The target is a HEPN domain-containing protein from Spirochaetales.

Target sequence: MSDKNIDNNAPKVSNEVLEWVRFAEMDYTTANHLDKTLYPKPMEIICYHCQQCAEKYLKALTEYLGKEIEKTHDLGNLATTISESIEVPQNVLVSCAKLTQYGVKIRYSQEFEMSDSHVRAALADMENVRTWCKDKLNIKA

Starting minibinder sequence: MSPSAARIRRRWPAGPGGGLVRLIEILFSEFHFEFYEEHEDEFDSPSDELAFQREFHAEFQALLADFFSEFRDEIEAARARR

All structures, and every verdict on whether binding rose, fell or held steady, were computed rather than measured.

The first trial made the swaps E25L/Y36I/F43W, and the complex was predicted to bind far less tightly than the starting design, which remained the template (the best design so far). The binder shifted: its Glu25, in helix 2, had grazed target Pro42 and Ile45, whereas Leu25 lay against His33 and Leu34. Binder position 36 stayed marginal, and loop position 43 kept a backbone hydrogen bond with target Lys71. Elsewhere, binder Phe28 traded target Ile45 for His49, and binder Ile24 left target Leu38, suggesting a poorer seat for helix 2.

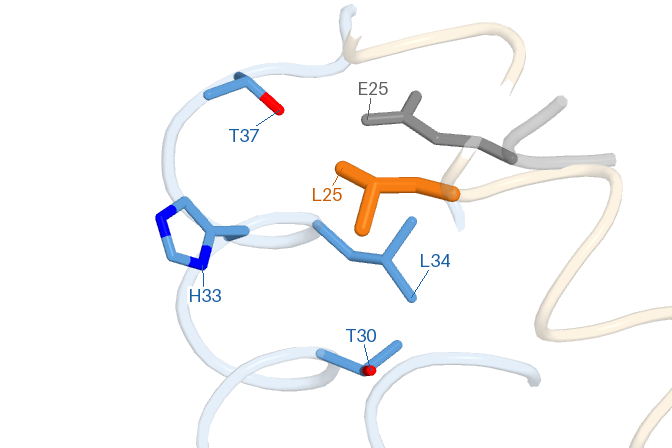
E25L with the old binder laid onto the new pose, showing the old side chain in gray, the new in orange, and target Thr30, His33, Leu34 and Thr37 in blue. Throughout, dashed lines are the polar contacts of just the one model drawn; the text goes by what most predictions agree on, which may be fewer bonds.

In the S29L/F43W/D44R variant, the modelled interaction was weakened. Binder Leu29, in helix 2, brushed target Glu44 and Ile45, where serine had made no lasting contact. In the binder's loop, Trp43 rested against target Lys71 without the backbone hydrogen bond, and position 44 stayed free. Binder Ile24 again lost target Leu38, which may have contributed.

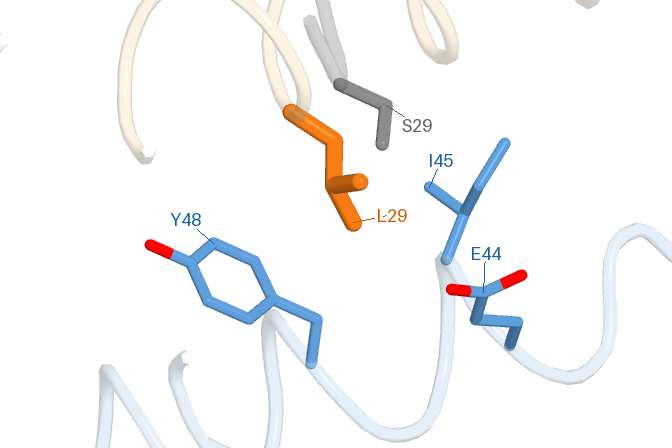
S29L near target Glu44, Ile45 and Tyr48, with the old binder laid onto the new pose.

E49F/H57Y/R79Q was flagged by the prediction as probably far looser than the template, and the variant could not be placed reliably. In the template's helix 3, Glu49 had formed a salt bridge with target Lys59, His57 a hydrogen bond with target Lys56, and Arg79 a contact with target Thr37. Phenylalanine cannot form a salt bridge and tyrosine is longer than histidine, so disrupted polar pairing was a plausible cause.

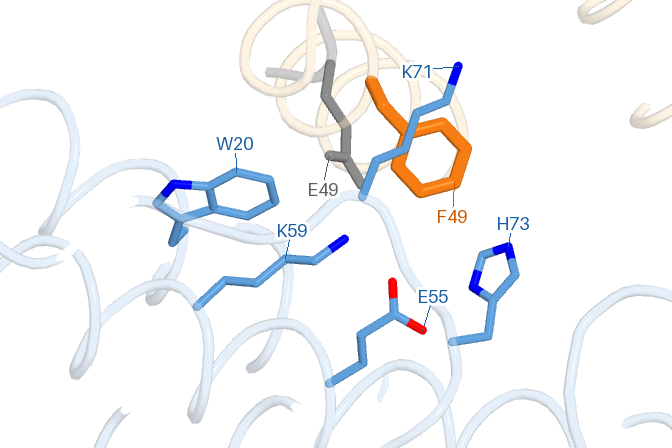
E49F near target Trp20, Glu55 and Lys59, with the variant laid onto the earlier pose.

H32M/Q61D rendered the binder far less potent in predicted binding, with no dependable placement. Binder His32, in helix 2, had leaned on and hydrogen-bonded to target Tyr48, while binder Gln61, in helix 3, had touched target Met26 and hydrogen-bonded to Thr30. Methionine lacks histidine's polar ring, and aspartate is shorter than glutamine and charged, so either swap could have cost a bond.

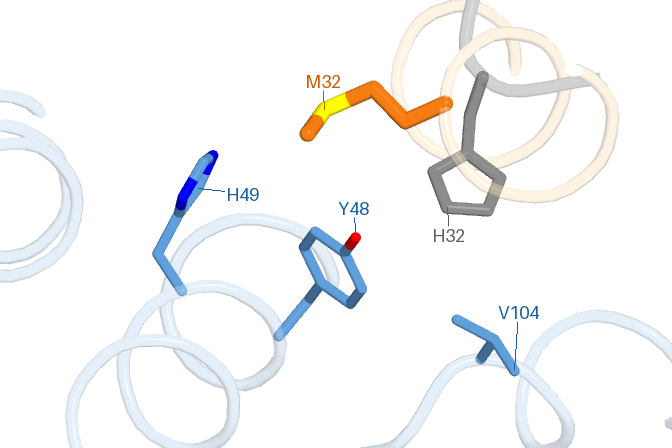
H32M beside target Tyr48, His49 and Val104.

The E25L/H32M/S69T change hurt predicted binding badly. Binder Leu25 settled against target Ile45, and position 69, in helix 3, stayed out of the interface. Binder Met32 found no steady partner, so the loss of histidine's hold on target Tyr48 was the most visible explanation, although that swap was not tested alone.

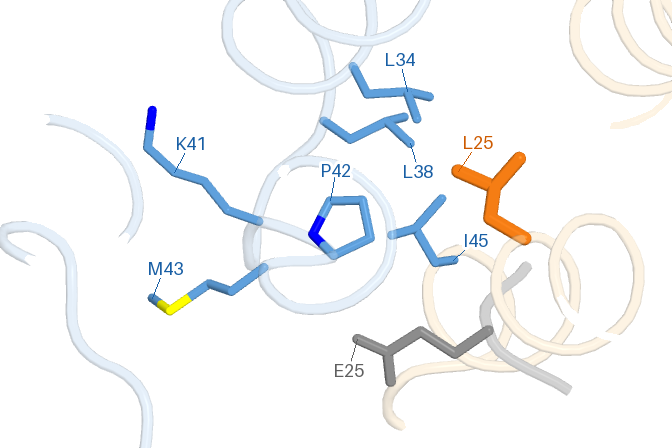
E25L among target Leu34, Leu38, Pro42 and Ile45.

With I24F/Q53L swapped in, the design ended up a stronger predicted binder and became the template. In helix 2, binder Phe24 kept isoleucine's contacts with target Leu38 and Ile45 and also reached Leu34. In helix 3, binder Leu53 gave up glutamine's hydrogen bond to target Lys56, but still lay against Lys56 and Phe23 and added Trp20. Binder Gln61 also lost its hydrogen bond to target Thr30. Fuller coverage of hydrophobic surface apparently outweighed these losses, though the credit could not be divided between the swaps.

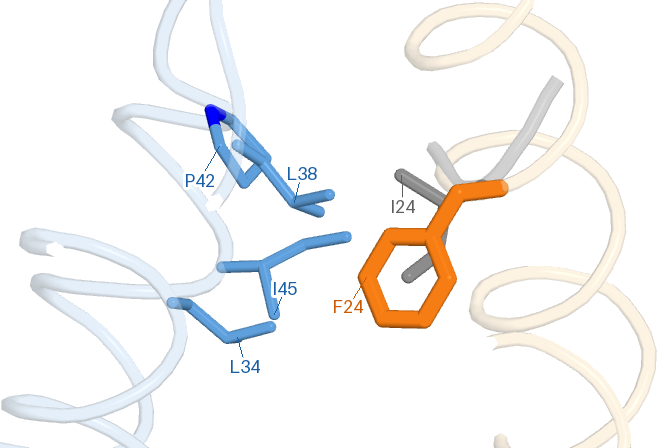
I24F among target Leu34, Leu38, Pro42 and Ile45.

The complex with the L53A/F68Y/I75M variant was computed to bind less tightly than the new template. Binder Ala53 retained target Phe23 but no longer reached Trp20 or Lys56. Farther along helix 3, Tyr68 gained a hydrogen bond to target Thr37 and lost Leu34, while binder Met75 kept isoleucine's contact with target Leu38. The added hydrogen bonding seemingly did not repay the lost packing.

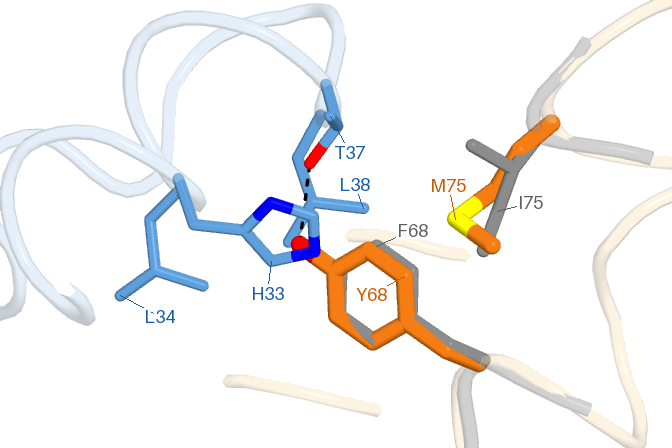
F68Y and I75M beside target His33, Leu34, Thr37 and Leu38.

In the V21S/S29N/F60E variant, the predicted interaction was roughly preserved, and the swaps were not carried forward. Binder Val21, in helix 2, had touched target Pro40 and Pro42; serine kept Pro40 and hydrogen-bonded to its backbone. Binder Asn29 only skimmed the target. In helix 3, Glu60 replaced phenylalanine's packing against target Thr30 and His49 with a hydrogen bond to His49, close to the like charge of target Asp27. Gains and losses may have cancelled.

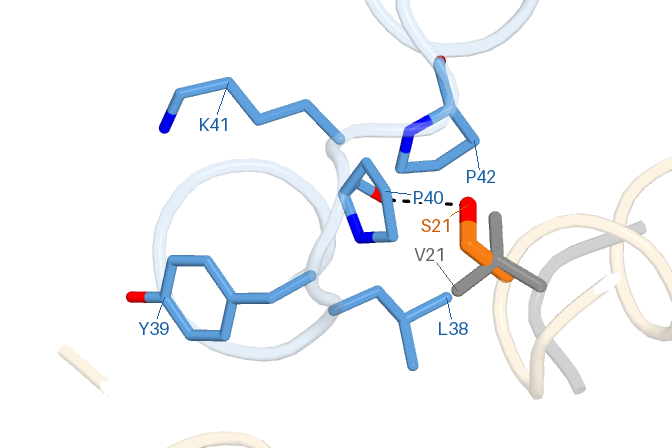
V21S beside target Tyr39, Pro40 and Pro42.

The prediction flagged L50M/F68Y/I75T as probably much looser than the template, and gave no trustworthy arrangement. Binder Leu50 had nestled among target Glu16, Glu19, Trp20 and Phe23, while binder Phe68 and Ile75 had both covered target Leu38. A more flexible side chain early in helix 3 and more polar ones late in it might have loosened both ends.

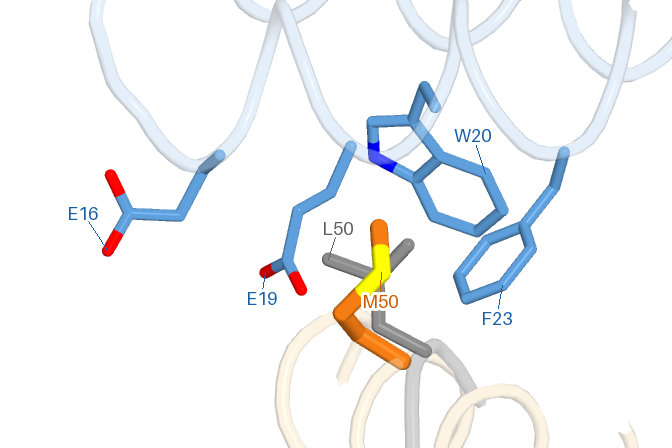
L50M among target Glu16, Glu19, Trp20 and Phe23.

P46L/L50M/F68I left the binder much less potent in modelled binding. At the start of helix 3, Leu46 met target Trp20 instead of proline's partner Ile69, and binder Met50 kept leucine's neighbours. Binder Ile68 hardly reached target His33, Thr37 and Leu38, which the aromatic ring had covered, and binder His57 lost its hydrogen bond to target Lys56. Either loss could have mattered.

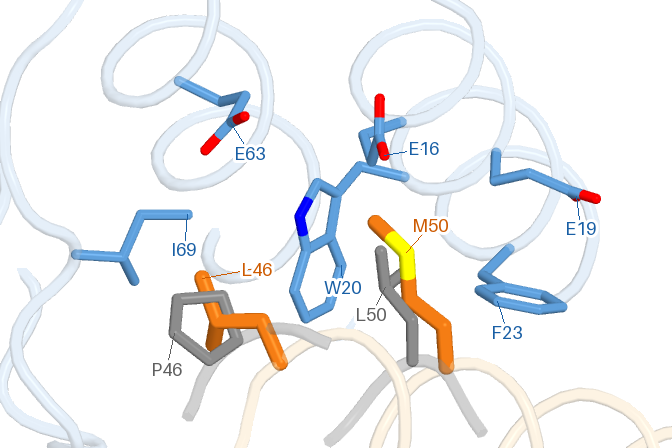
L50M and P46L with target Glu16, Glu19, Trp20, Phe23 and Ile69.

The H32W/F43M/R54N change was expected to hurt binding severely, and the binder's position became uncertain. It removed binder His32 from target Tyr48, binder Phe43 from target Lys71, and binder Arg54, in helix 3, from its salt bridge with target Glu19. Tryptophan may have fitted poorly, and neutral asparagine could not replace that charge pair.

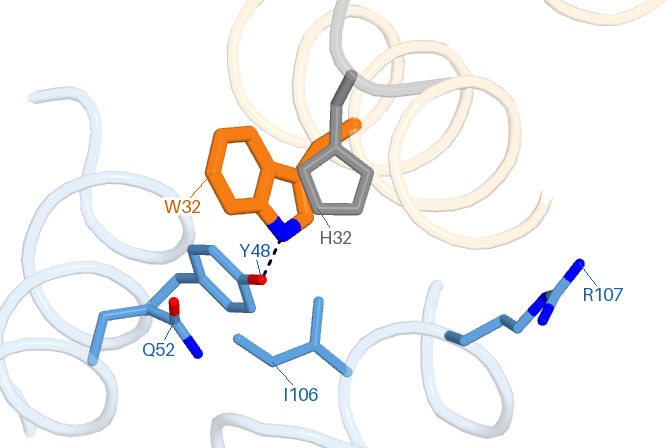
H32W near target Tyr48, Gln52, Ile106 and Arg107.

Swapping in F24Y/P46K/A78V gave a weaker predicted binder. Binder Tyr24 kept the same hydrophobic neighbours, Lys46 exchanged target Ile69 for a salt bridge with target Glu63, and Val78, late in helix 3, made firmer contact with target Tyr39. The contacts did not readily explain the decline, though a hydroxyl among nonpolar side chains can be costly.

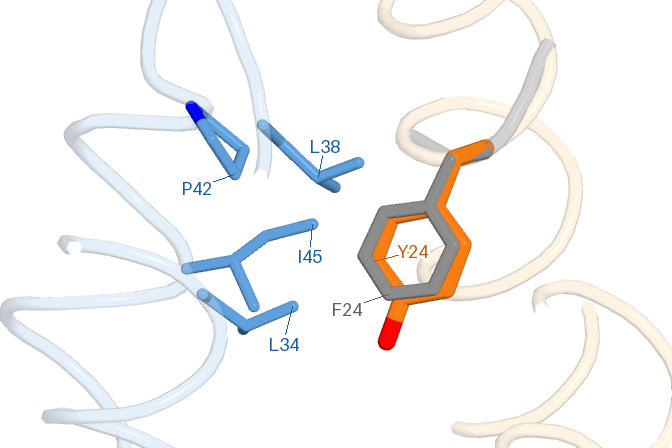
F24Y among target Leu34, Leu38, Pro42 and Ile45.

The complex with the V21F/F24M/H57L variant was predicted to bind far less tightly than the template, and no reliable geometry emerged. The binder had gained bulk where Val21 met target Pro40 and Pro42, and lost the ring that reached target Leu34. Its Leu57 also had no side-chain group able to hydrogen-bond with target Lys56. Any of these might have been responsible.

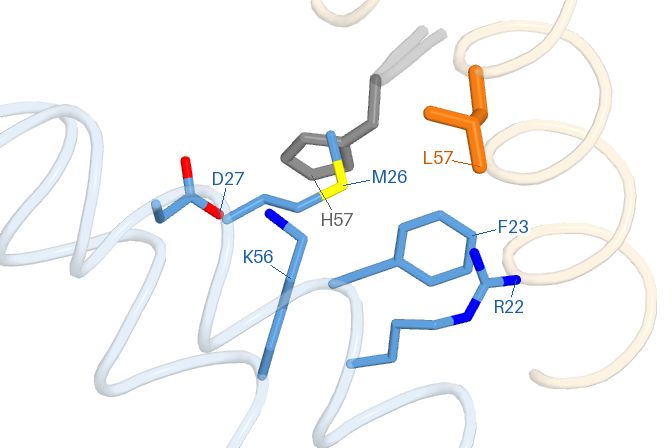
H57L near target Phe23, Met26, Asp27 and Lys56.

In the F28Y/I75R variant, the computed interaction was greatly weakened, and the binder docked differently. Its Phe28, in helix 2, had sat among target Ile45, Tyr48, His49 and Ile106, whereas Tyr28 lay against Thr30 and His49. Binder Arg75 lost isoleucine's contact with target Leu38. Both swaps brought polarity to largely nonpolar contacts, which probably disfavored the original arrangement.

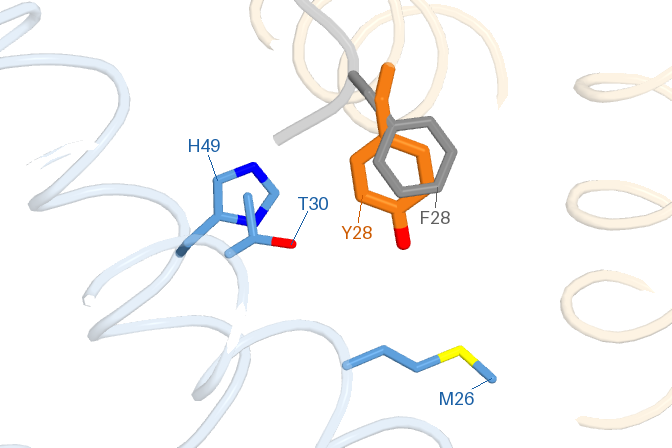
F28Y near target Met26, Thr30 and His49, with the old binder laid onto the new pose.

E40K/P46S/F68L was flagged computationally as probably far looser than the template. Charge reversal at binder loop position 40 removed a salt bridge with target Arg107, and binder Ser46 only grazed target Ile69. Binder Leu68 held target Leu38 but let go of His33, Leu34 and Thr37. These separate losses likely added up.

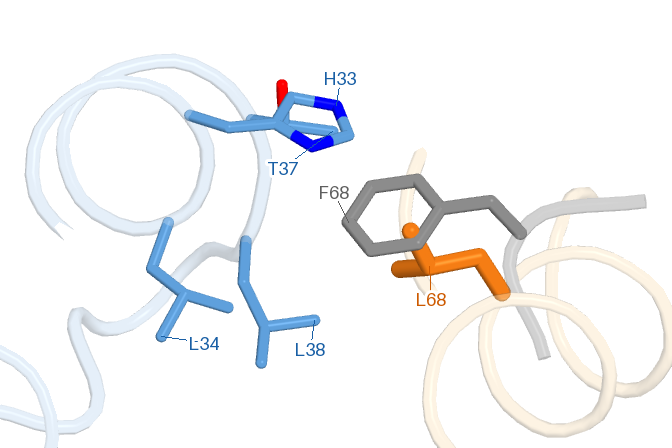
F68L beside target His33, Leu34, Thr37 and Leu38.

S29L/F43W/F60E rendered the binder more potent in predicted binding, and this variant became the template. Binder Leu29 reached target Ile106, which serine had not, and binder Trp43 added a backbone hydrogen bond to the packing against target Lys71. Binder Glu60 again hydrogen-bonded to target His49 despite nearby Asp27. Along helix 2, His32 gained target Ile106, Phe24 gained target Pro42, and Glu37 formed a salt bridge with target Arg107. Each swap had appeared earlier in a losing or neutral combination, so their value seemingly depended on the surrounding sequence.

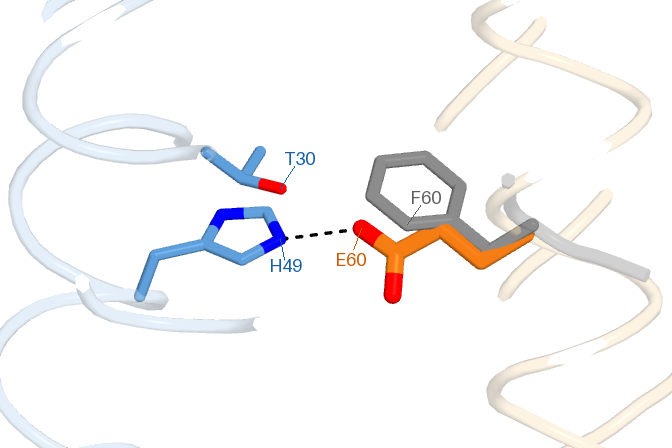
F60E beside target Thr30 and His49.

The Y36I/D44R/P46A change sharply hurt predicted binding relative to this template. Binder Tyr36, in helix 2, had rested on target His73, whereas Ile36 met Tyr48 and Val104. Binder Arg44 and Ala46 made backbone hydrogen bonds with target Lys71, and proline's contact with target Ile69 vanished. The binder slid, pulling its Phe24 off target Leu34 and Leu38, which probably cost more than the new contacts returned.

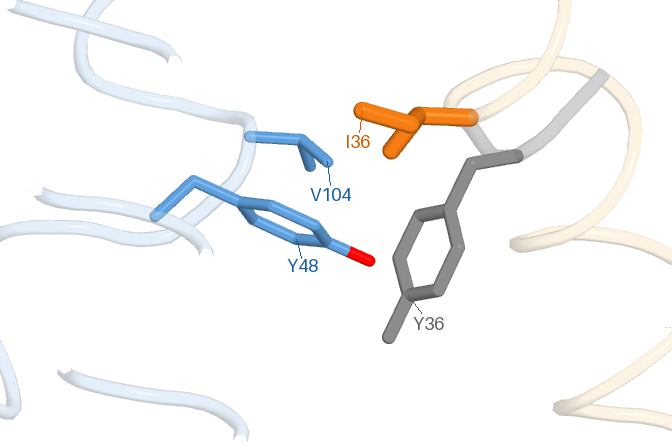
Y36I near target Tyr48 and Val104, with the old binder laid onto the new pose.

With S4T/E25L/Y36I swapped in, the design ended up a weaker binder by prediction. Position 4, in helix 1, had no lasting target contact before or after. Binder Leu25 kept target Ile45 and removed a like-charge pairing with Glu44, but lost Pro42, while binder Ile36 lost target His73. The lost packing may have outweighed the electrostatic relief.

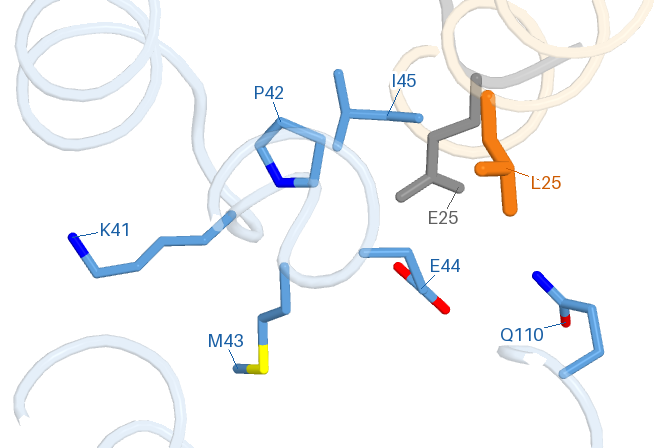
E25L near target Pro42, Glu44 and Ile45.

The best design overall carried I24F/S29L/F43W/Q53L/F60E. It was predicted to bind far better than the start, with a confidently modelled interface.

Final sequence: MSPSAARIRRRWPAGPGGGLVRLFEILFLEFHFEFYEEHEDEWDSPSDELAFLREFHAEEQALLADFFSEFRDEIEAARARR

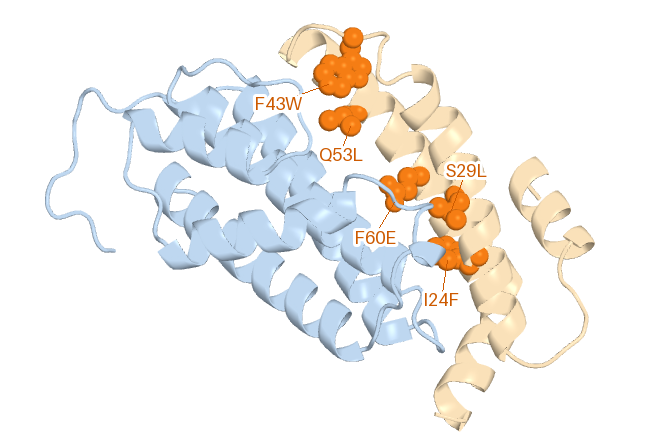
The final complex, with the target in pale blue, the binder in pale orange, and side chains that differ from the start as orange spheres.

Because swaps always came in groups, preferences at single positions remained inferences. The predictions favored broad hydrophobic coverage from binder helices 2 and 3. In helix 2, that meant Phe24 against target Leu34, Leu38, Pro42 and Ile45, Phe28 against target Ile45, Tyr48 and His49, Leu29 at target Ile106, and Tyr36 at target His73. In helix 3, it meant Pro46 at target Ile69, leucines at 50 and 53 over target Trp20 and Phe23, and Phe68 and Ile75 around target Leu38. Between the helices, binder Trp43 lay against target Lys71.

Around this packing, the favored design had matched polar partners: binder His32, His57 and Glu60 hydrogen-bonded to target Tyr48, Lys56 and His49, respectively, and binder Glu37, Glu49 and Arg54 formed salt bridges with target Arg107, Lys59 and Glu19. The predictions disfavored combinations that replaced binder Glu25, His32, Tyr36, Pro46 or His57, added a hydroxyl to the rings at 24, 28 or 68, shrank Leu53 or Phe68, or made position 75 polar.